# Side-chain edits in a minibinder against a bacterial DUF6306 protein

The starting design was a three-helix minibinder of 79 residues, set against a largely helical surface of a bacterial DUF6306 domain-containing protein.

Target: MNRNTAGGVIEFLNRMLEAERAGVKVLSDLIPKIANARTRELARKFLRDEGMNCQILKAMIENAGHEASKETGDFVQKVEALPNVDEKIALLIKGQEWVAKEIRKNRNAAANVSEGMFLEAIKIQHEENVDALKELVGESASGGK

Starting design: MSRREKIANLMLEKAEELKEEVKELLENWSGSEEDRERYKYLTESIPALEILAKVFMPSGRTESVSDEEDKRIAKEFAE

Modelled complex:
Amino acid sequence: MNRNTAGGVIEFLNRMLEAERAGVKVLSDLIPKIANARTRELARKFLRDEGMNCQILKAMIENAGHEASKETGDFVQKVEALPNVDEKIALLIKGQEWVAKEIRKNRNAAANVSEGMFLEAIKIQHEENVDALKELVGESASGGK
Amino acid sequence: MSRREKIANLMLEKAEELKEEVKELLENWSGSEEDRERYKYLTESIPALEILAKVFMPSGRTESVSDEEDKRIAKEFAE
Repeated sequence: MNRNTAGGVIEFLNRMLEAERAGVKVLSDLIPKIANARTRELARKFLRDEGMNCQILKAMIENAGHEASKETGDFVQKVEALPNVDEKIALLIKGQEWVAKEIRKNRNAAANVSEGMFLEAIKIQHEENVDALKELVGESASGGK
Repeated sequence: MSRREKIANLMLEKAEELKEEVKELLENWSGSEEDRERYKYLTESIPALEILAKVFMPSGRTESVSDEEDKRIAKEFAE
């Protein structure tokens, strides 16, 4: 499998940065609209975490000598198109799942051990976010028995 | 212990493993380009892991986060 490892890693890190930027935008717009206090506080925690992830990803890309993306992709627009807070939260959960899935698919993308362990950390962070948010909004379908 | 705490501890353990590799590399130093590149990799990775571990350790930060911090985050990364 021949690949331009440096270019491929930077492309992947930028895709992750764009996803985290989209998360920051979605969360910052959504938080004031969340009525349930526990859900709102959880969303604030996600916002702080994803903002920190943006800072680290930006630093990794720039320290490698490359330009960090300022784009957010189309996820923000997809969330904005939904009419209800509950639907926006459901799509946010899917976005969190997508990030974790992308990292699982690209486990060998990292150029060094610190990048690899960081990507593992944010994968786990997003897995935890999914579990926590599903529990609050579904009350795991109240019948989660 | 949270999964984040577990990961932070693993980062510190890995940093300690790499410090032992540096010792071995220096004891067997040949001066080759391969040795020089390995040394650079190890000595850059160690502090990066230690910094990342601090990021993922639980902070003293409380849930009372100001609206100004939320606005600052959004301004920096969502625009």

Binder helix 1 lay along target V113 to E128, and helix 2 covered target M52, I56, S114 and F118. The following loop passed target R44 and R48, and helix 3 reached target R21, V24 and Q55. All structures and changes in binding were computed, with nothing measured in the lab.

Each trial was compared with the incumbent, the best design up to that point. Residues belong to the binder unless marked as the target's.

## Trial 1: A48→L

A48, in helix 2, grazed target S114. Applied to the incumbent, the edit was predicted to disfavor binding and was dropped. The variant could not be placed reliably on the target, perhaps because leucine needed more room than this spot offered.

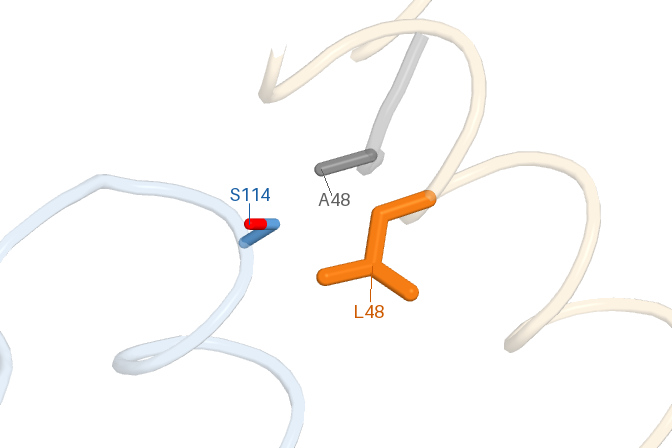
A48→L beside target S114, with the old side chain gray, the new one orange and target residues blue. Here and below, any dashes link polar atoms that lie close in one sampled model; a bond that most other predictions lack is treated as absent in the text.

## Trial 2: A74→I

A74, in helix 3, only just reached target V24 and S28. Predicted affinity after the edit stood above the incumbent's, and I74 was kept. It packed against target S28, suggesting that the larger side chain filled spare space. Elsewhere, F56 gained contact with target M52, and R61 no longer sat near the like charge of target R48.

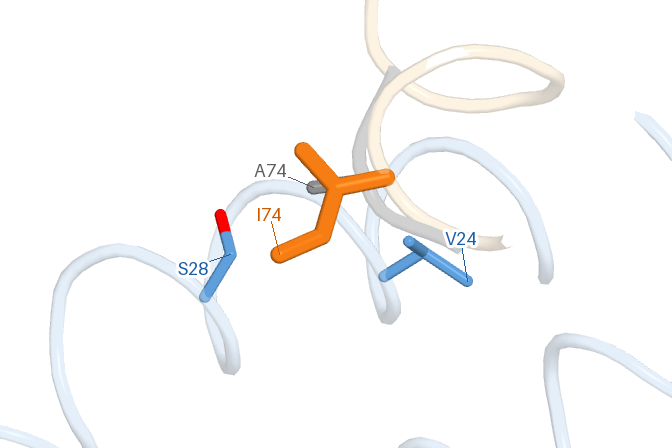
A74→I with target V24 and S28.

## Trial 3: F77→W

F77, in helix 3, rested on target R21, C54 and Q55, with a backbone hydrogen bond to that arginine. Carrying tryptophan, the binder was expected to attach far less firmly, so F77 stayed. No dependable pose emerged; the double ring may have been too large for the site.

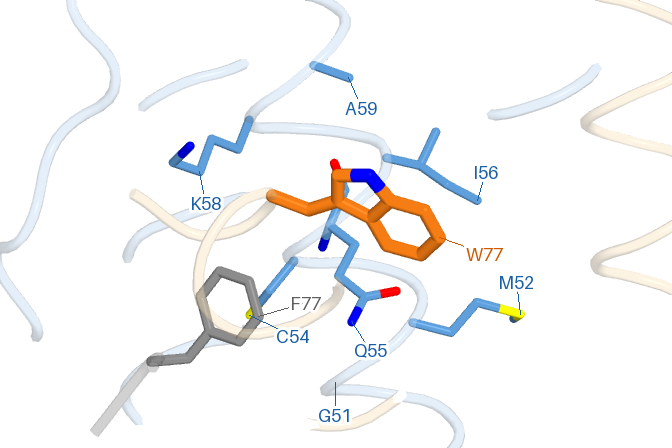
F77→W overlaid on the incumbent's pose, near target C54, Q55 and K58.

## Trial 4: L10→N + S66→P + I74→V + F77→L

L10, in helix 1, brushed target M117, while loop residue S66 had no regular partner. I74 met target S28, and F77 met target R21, C54 and Q55. Together, the edits were predicted to disfavor binding strongly, and none was kept.

N10 and P66 changed little at the interface, V74 shifted to target V24 and L47, and L77 retained only target Q55. F56 and I73 also lost packing. Removing the aromatic ring was a plausible cause, although no edit was isolated.

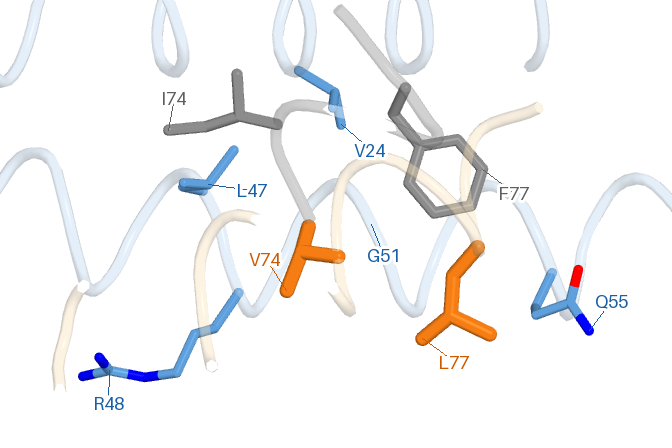
F77→L and I74→V near target V24, L47 and Q55, with the old binder overlaid on the new pose.

## Trial 5: V55→R

V55, in helix 2, lay against target M52. Computed affinity after the edit fell far below the incumbent's, and valine stayed. The variant had no trustworthy placement, possibly because a charged group was costly to bury against this nonpolar patch.

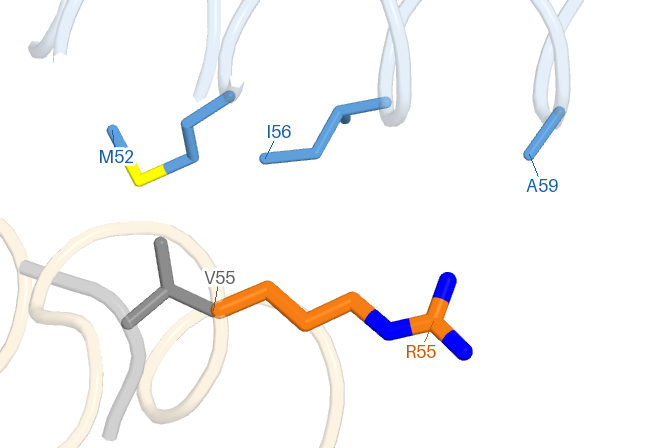
V55→R overlaid on the incumbent's pose, with target M52, I56 and A59.

## Trial 6: L52→D

L52, in helix 2, nestled among target I56, S114 and F118. With aspartate there, the binder was predicted to hold far less firmly, and the edit was discarded. Its position on the target was uncertain. A short carboxylate would probably sacrifice hydrophobic packing and shed water without finding a compensating charge.

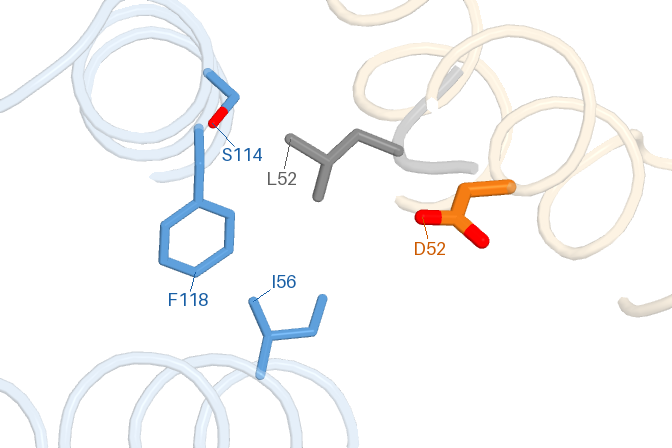
L52→D overlaid on the incumbent's pose, with target I56, S114 and F118.

## Trial 7: D67→Y

D67, in helix 3, lightly touched target R44, its salt-bridge partner in the starting design. The edit strongly disfavored predicted binding, so D67 remained. Tyrosine did pack against target R44, and contacts alone did not explain the result. Losing a negative charge near the arginine may have mattered.

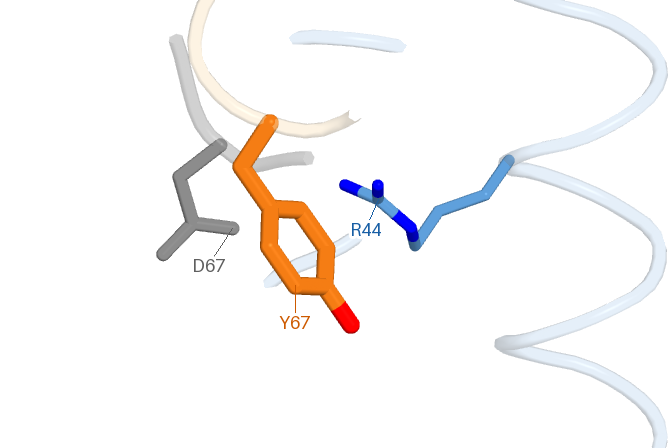
D67→Y beside target R44.

## Trial 8: K14→I

K14, in helix 1, stretched across target V113 and M117. Modelled affinity with isoleucine stood far below the incumbent's, and lysine was retained. No reliable pose was obtained. Lysine can pack with its long carbon chain while leaving its charge in water, which a shorter, branched residue perhaps could not replace.

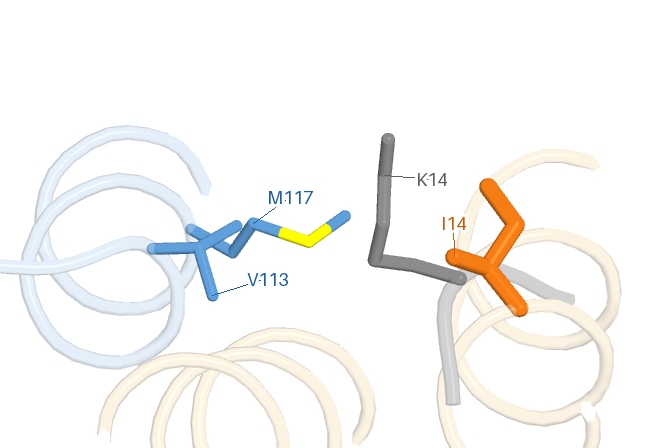
K14→I overlaid on the incumbent's pose, with target V113 and M117.

## Trial 9: S45→N

S45, in helix 2, made glancing contact with target V113. Carrying asparagine, the binder was expected to attach far more firmly, and it became the incumbent.

N45 packed against target N112 and V113 and hydrogen-bonded to both the backbone and side chain of target S114. The longer amide apparently reached partners that serine could not, outweighing packing lost between F56 and target M52 and between I73 and target R48.

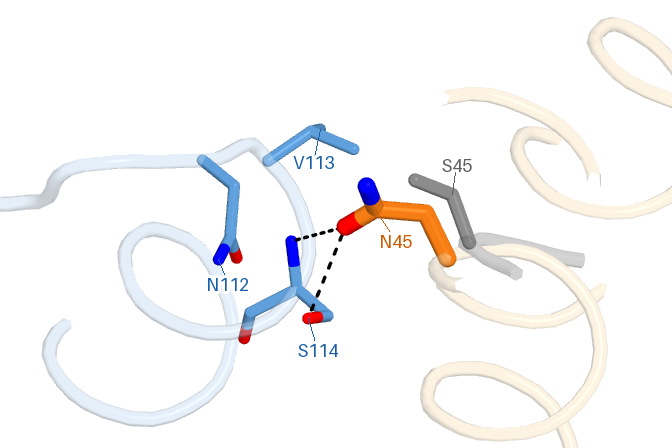
S45→N with target N112, V113 and S114.

## Trial 10: R4→L

R4, in helix 1, formed a salt bridge with target D49 but also sat near positively charged target K45. Applied to the incumbent, leucine favored predicted binding and was carried forward. L4 settled against target A121, I124 and Q125. New packing and relief from repulsion were probably worth more than the salt bridge.

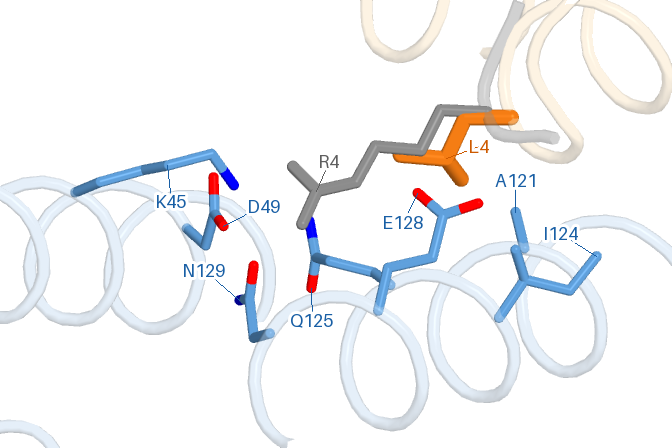
R4→L among target K45, D49, A121, I124 and Q125.

## Trial 11: G60→A

Loop residue G60 had no consistent contact with the target. Predicted affinity after the edit stood about level with the incumbent's, and glycine stayed. Alanine found no partner either, so its methyl group presumably added little.

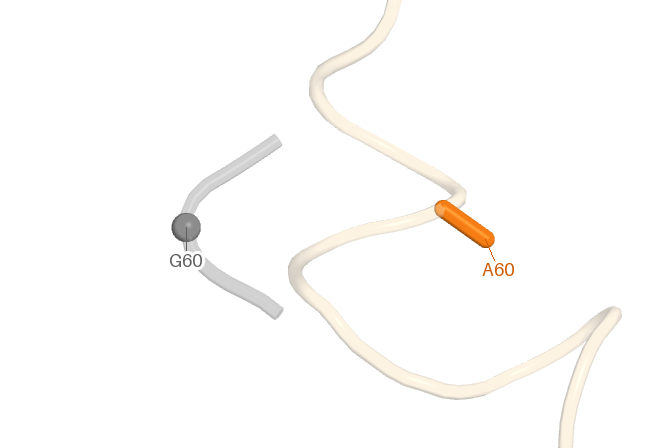
G60→A, with the old binder overlaid on the new pose and no target residue close enough to draw.

## Trial 12: L10→A + S64→K + I73→V + F77→Y

L10 skimmed target M117, and loop residue S64 skimmed target R48. I73, in helix 3, contacted target V24, R48 and G51, while F77 held target R21, C54 and Q55. The variant was expected to attach about as firmly as the incumbent and was not adopted.

A10 remained marginal, K64 had no lasting contact, and V73 kept only target G51. Y77 added target K58, while D70 lost its salt bridge to target R44. Gains and losses may have cancelled.

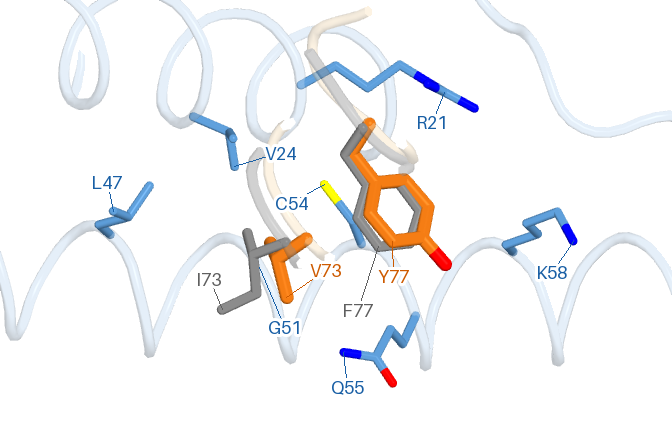
F77→Y and I73→V near target R21, V24, G51, Q55 and K58.

## Trial 13: F77→Y

F77, seated on target R21, C54 and Q55, was now edited alone. Tyrosine was roughly binding-neutral in the prediction, so the incumbent stood. Y77 preserved those contacts, and I73 picked up target L47. The site seemed to accept a single aromatic ring with or without a hydroxyl.

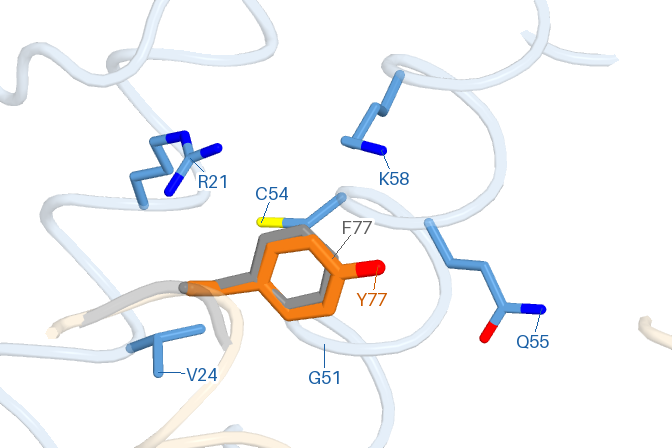
F77→Y with target R21, C54 and Q55.

## Trial 14: V55→W

In this incumbent, V55 touched target M52 and I56. Computed affinity with tryptophan stayed about level, and valine was retained. W55 covered the same two residues, suggesting that arginine's earlier penalty came from charge more than bulk.

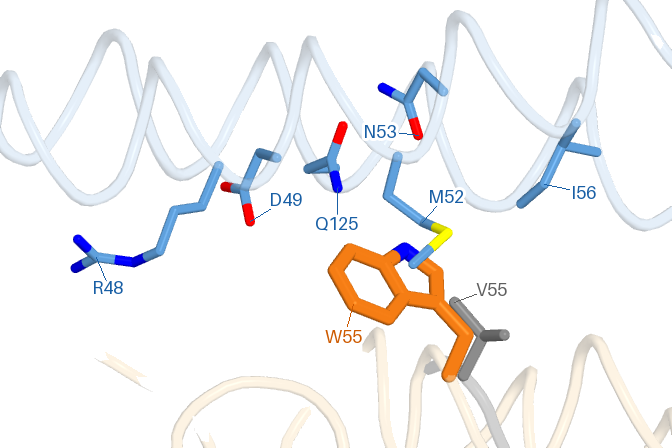
V55→W near target M52, N53 and I56.

## Trial 15: T62→G + S64→P + D70→L + F77→Y

In the loop, T62 lacked a stable partner and S64 grazed target R48. D70, in helix 3, formed salt bridges with target R44 and R48 and touched target L47. F77 still sat on target R21, C54 and Q55. Carrying all four edits, the binder was predicted to attach more firmly, and all were kept.

G62 still lacked a partner, P64 brushed target E41 and R48, L70 packed against target R44 and L47, and Y77 retained the ring's contacts. R61 gained a backbone hydrogen bond to target R48 and a salt bridge to target D49, and V65 gained a backbone hydrogen bond to target R44. Since F77→Y alone had been neutral, a reshaped loop or the leucine's packing likely contributed, but their shares could not be separated.

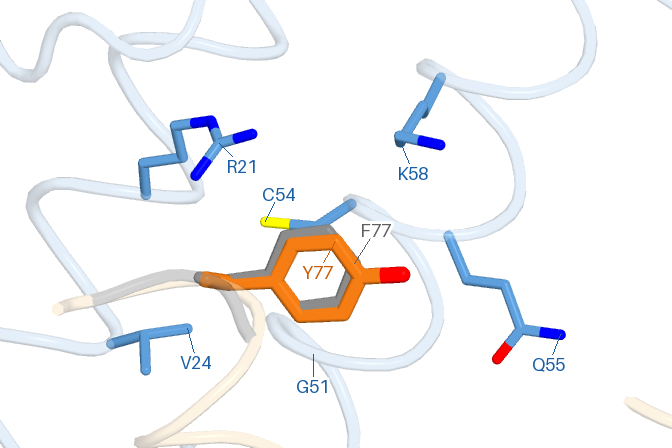
F77→Y, one of this trial's edits, with target R21, C54 and Q55.

## Trial 16: L10→A

L10 lay at the fringe of the interface by target M117. The edit was predicted to be about binding-neutral and was not taken up. A10 made the same faint contact, and V65 gained a backbone hydrogen bond to target E41. Leucine's bulk seemed to matter little here.

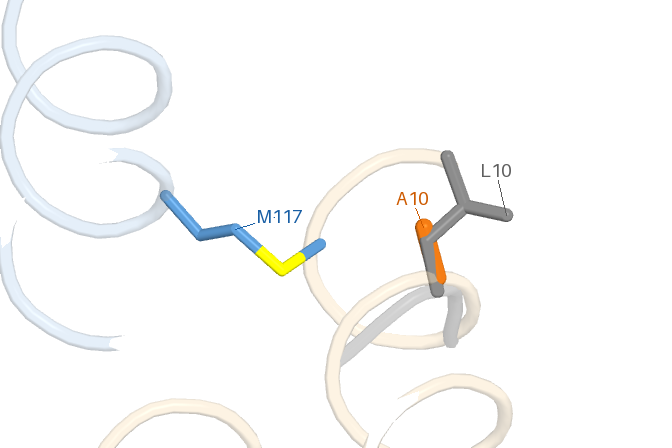
L10→A beside target M117.

## The final design

The best design came from trial 15 and ranked far above the start in predicted binding, with a confidently modelled interface. It carried R4→L + S45→N + T62→G + S64→P + D70→L + A74→I + F77→Y.

Final design: MSRLEKIANLMLEKAEELKEEVKELLENWSGSEEDRERYKYLTENIPALEILAKVFMPSGRGEPVSDEELKRIIKEYAE

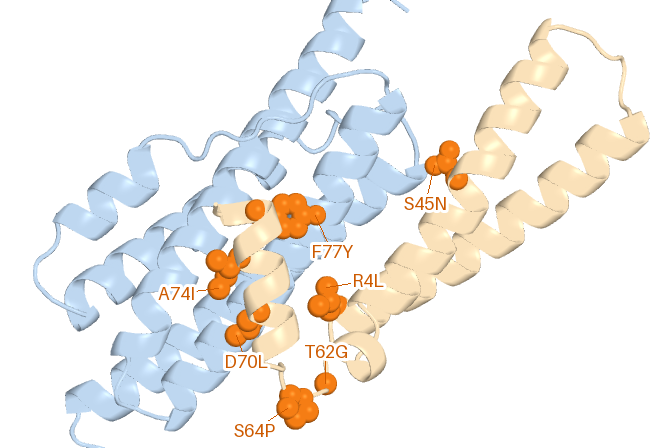
The final complex, with the target pale blue, the binder pale orange and side chains that differ from the start as orange spheres.

## What this target wanted from a binder

The predictions favored nonpolar packing across helices 1 and 2: L4 and I7 on target A121 and I124, M11 and L49 on target M117, and L52, V55 and F56 over target M52, I56 and F118. Beside this patch, they favored lysine at position 14 and an asparagine at 45 that hydrogen-bonded to target S114.

In helix 3, they favored aspartate at 67 near target R44, isoleucine at 74 against target S28, and phenylalanine or tyrosine at 77. G62, P64 and L70 were supported only as a group, accompanied by loop backbone hydrogen bonds to target R44 and R48.

Alanine at 10 or 60 and tryptophan at 55 made little predicted difference. The predictions argued against aspartate at 52, arginine at 55, leucine at 48, tryptophan at 77, isoleucine at 14 and tyrosine at 67.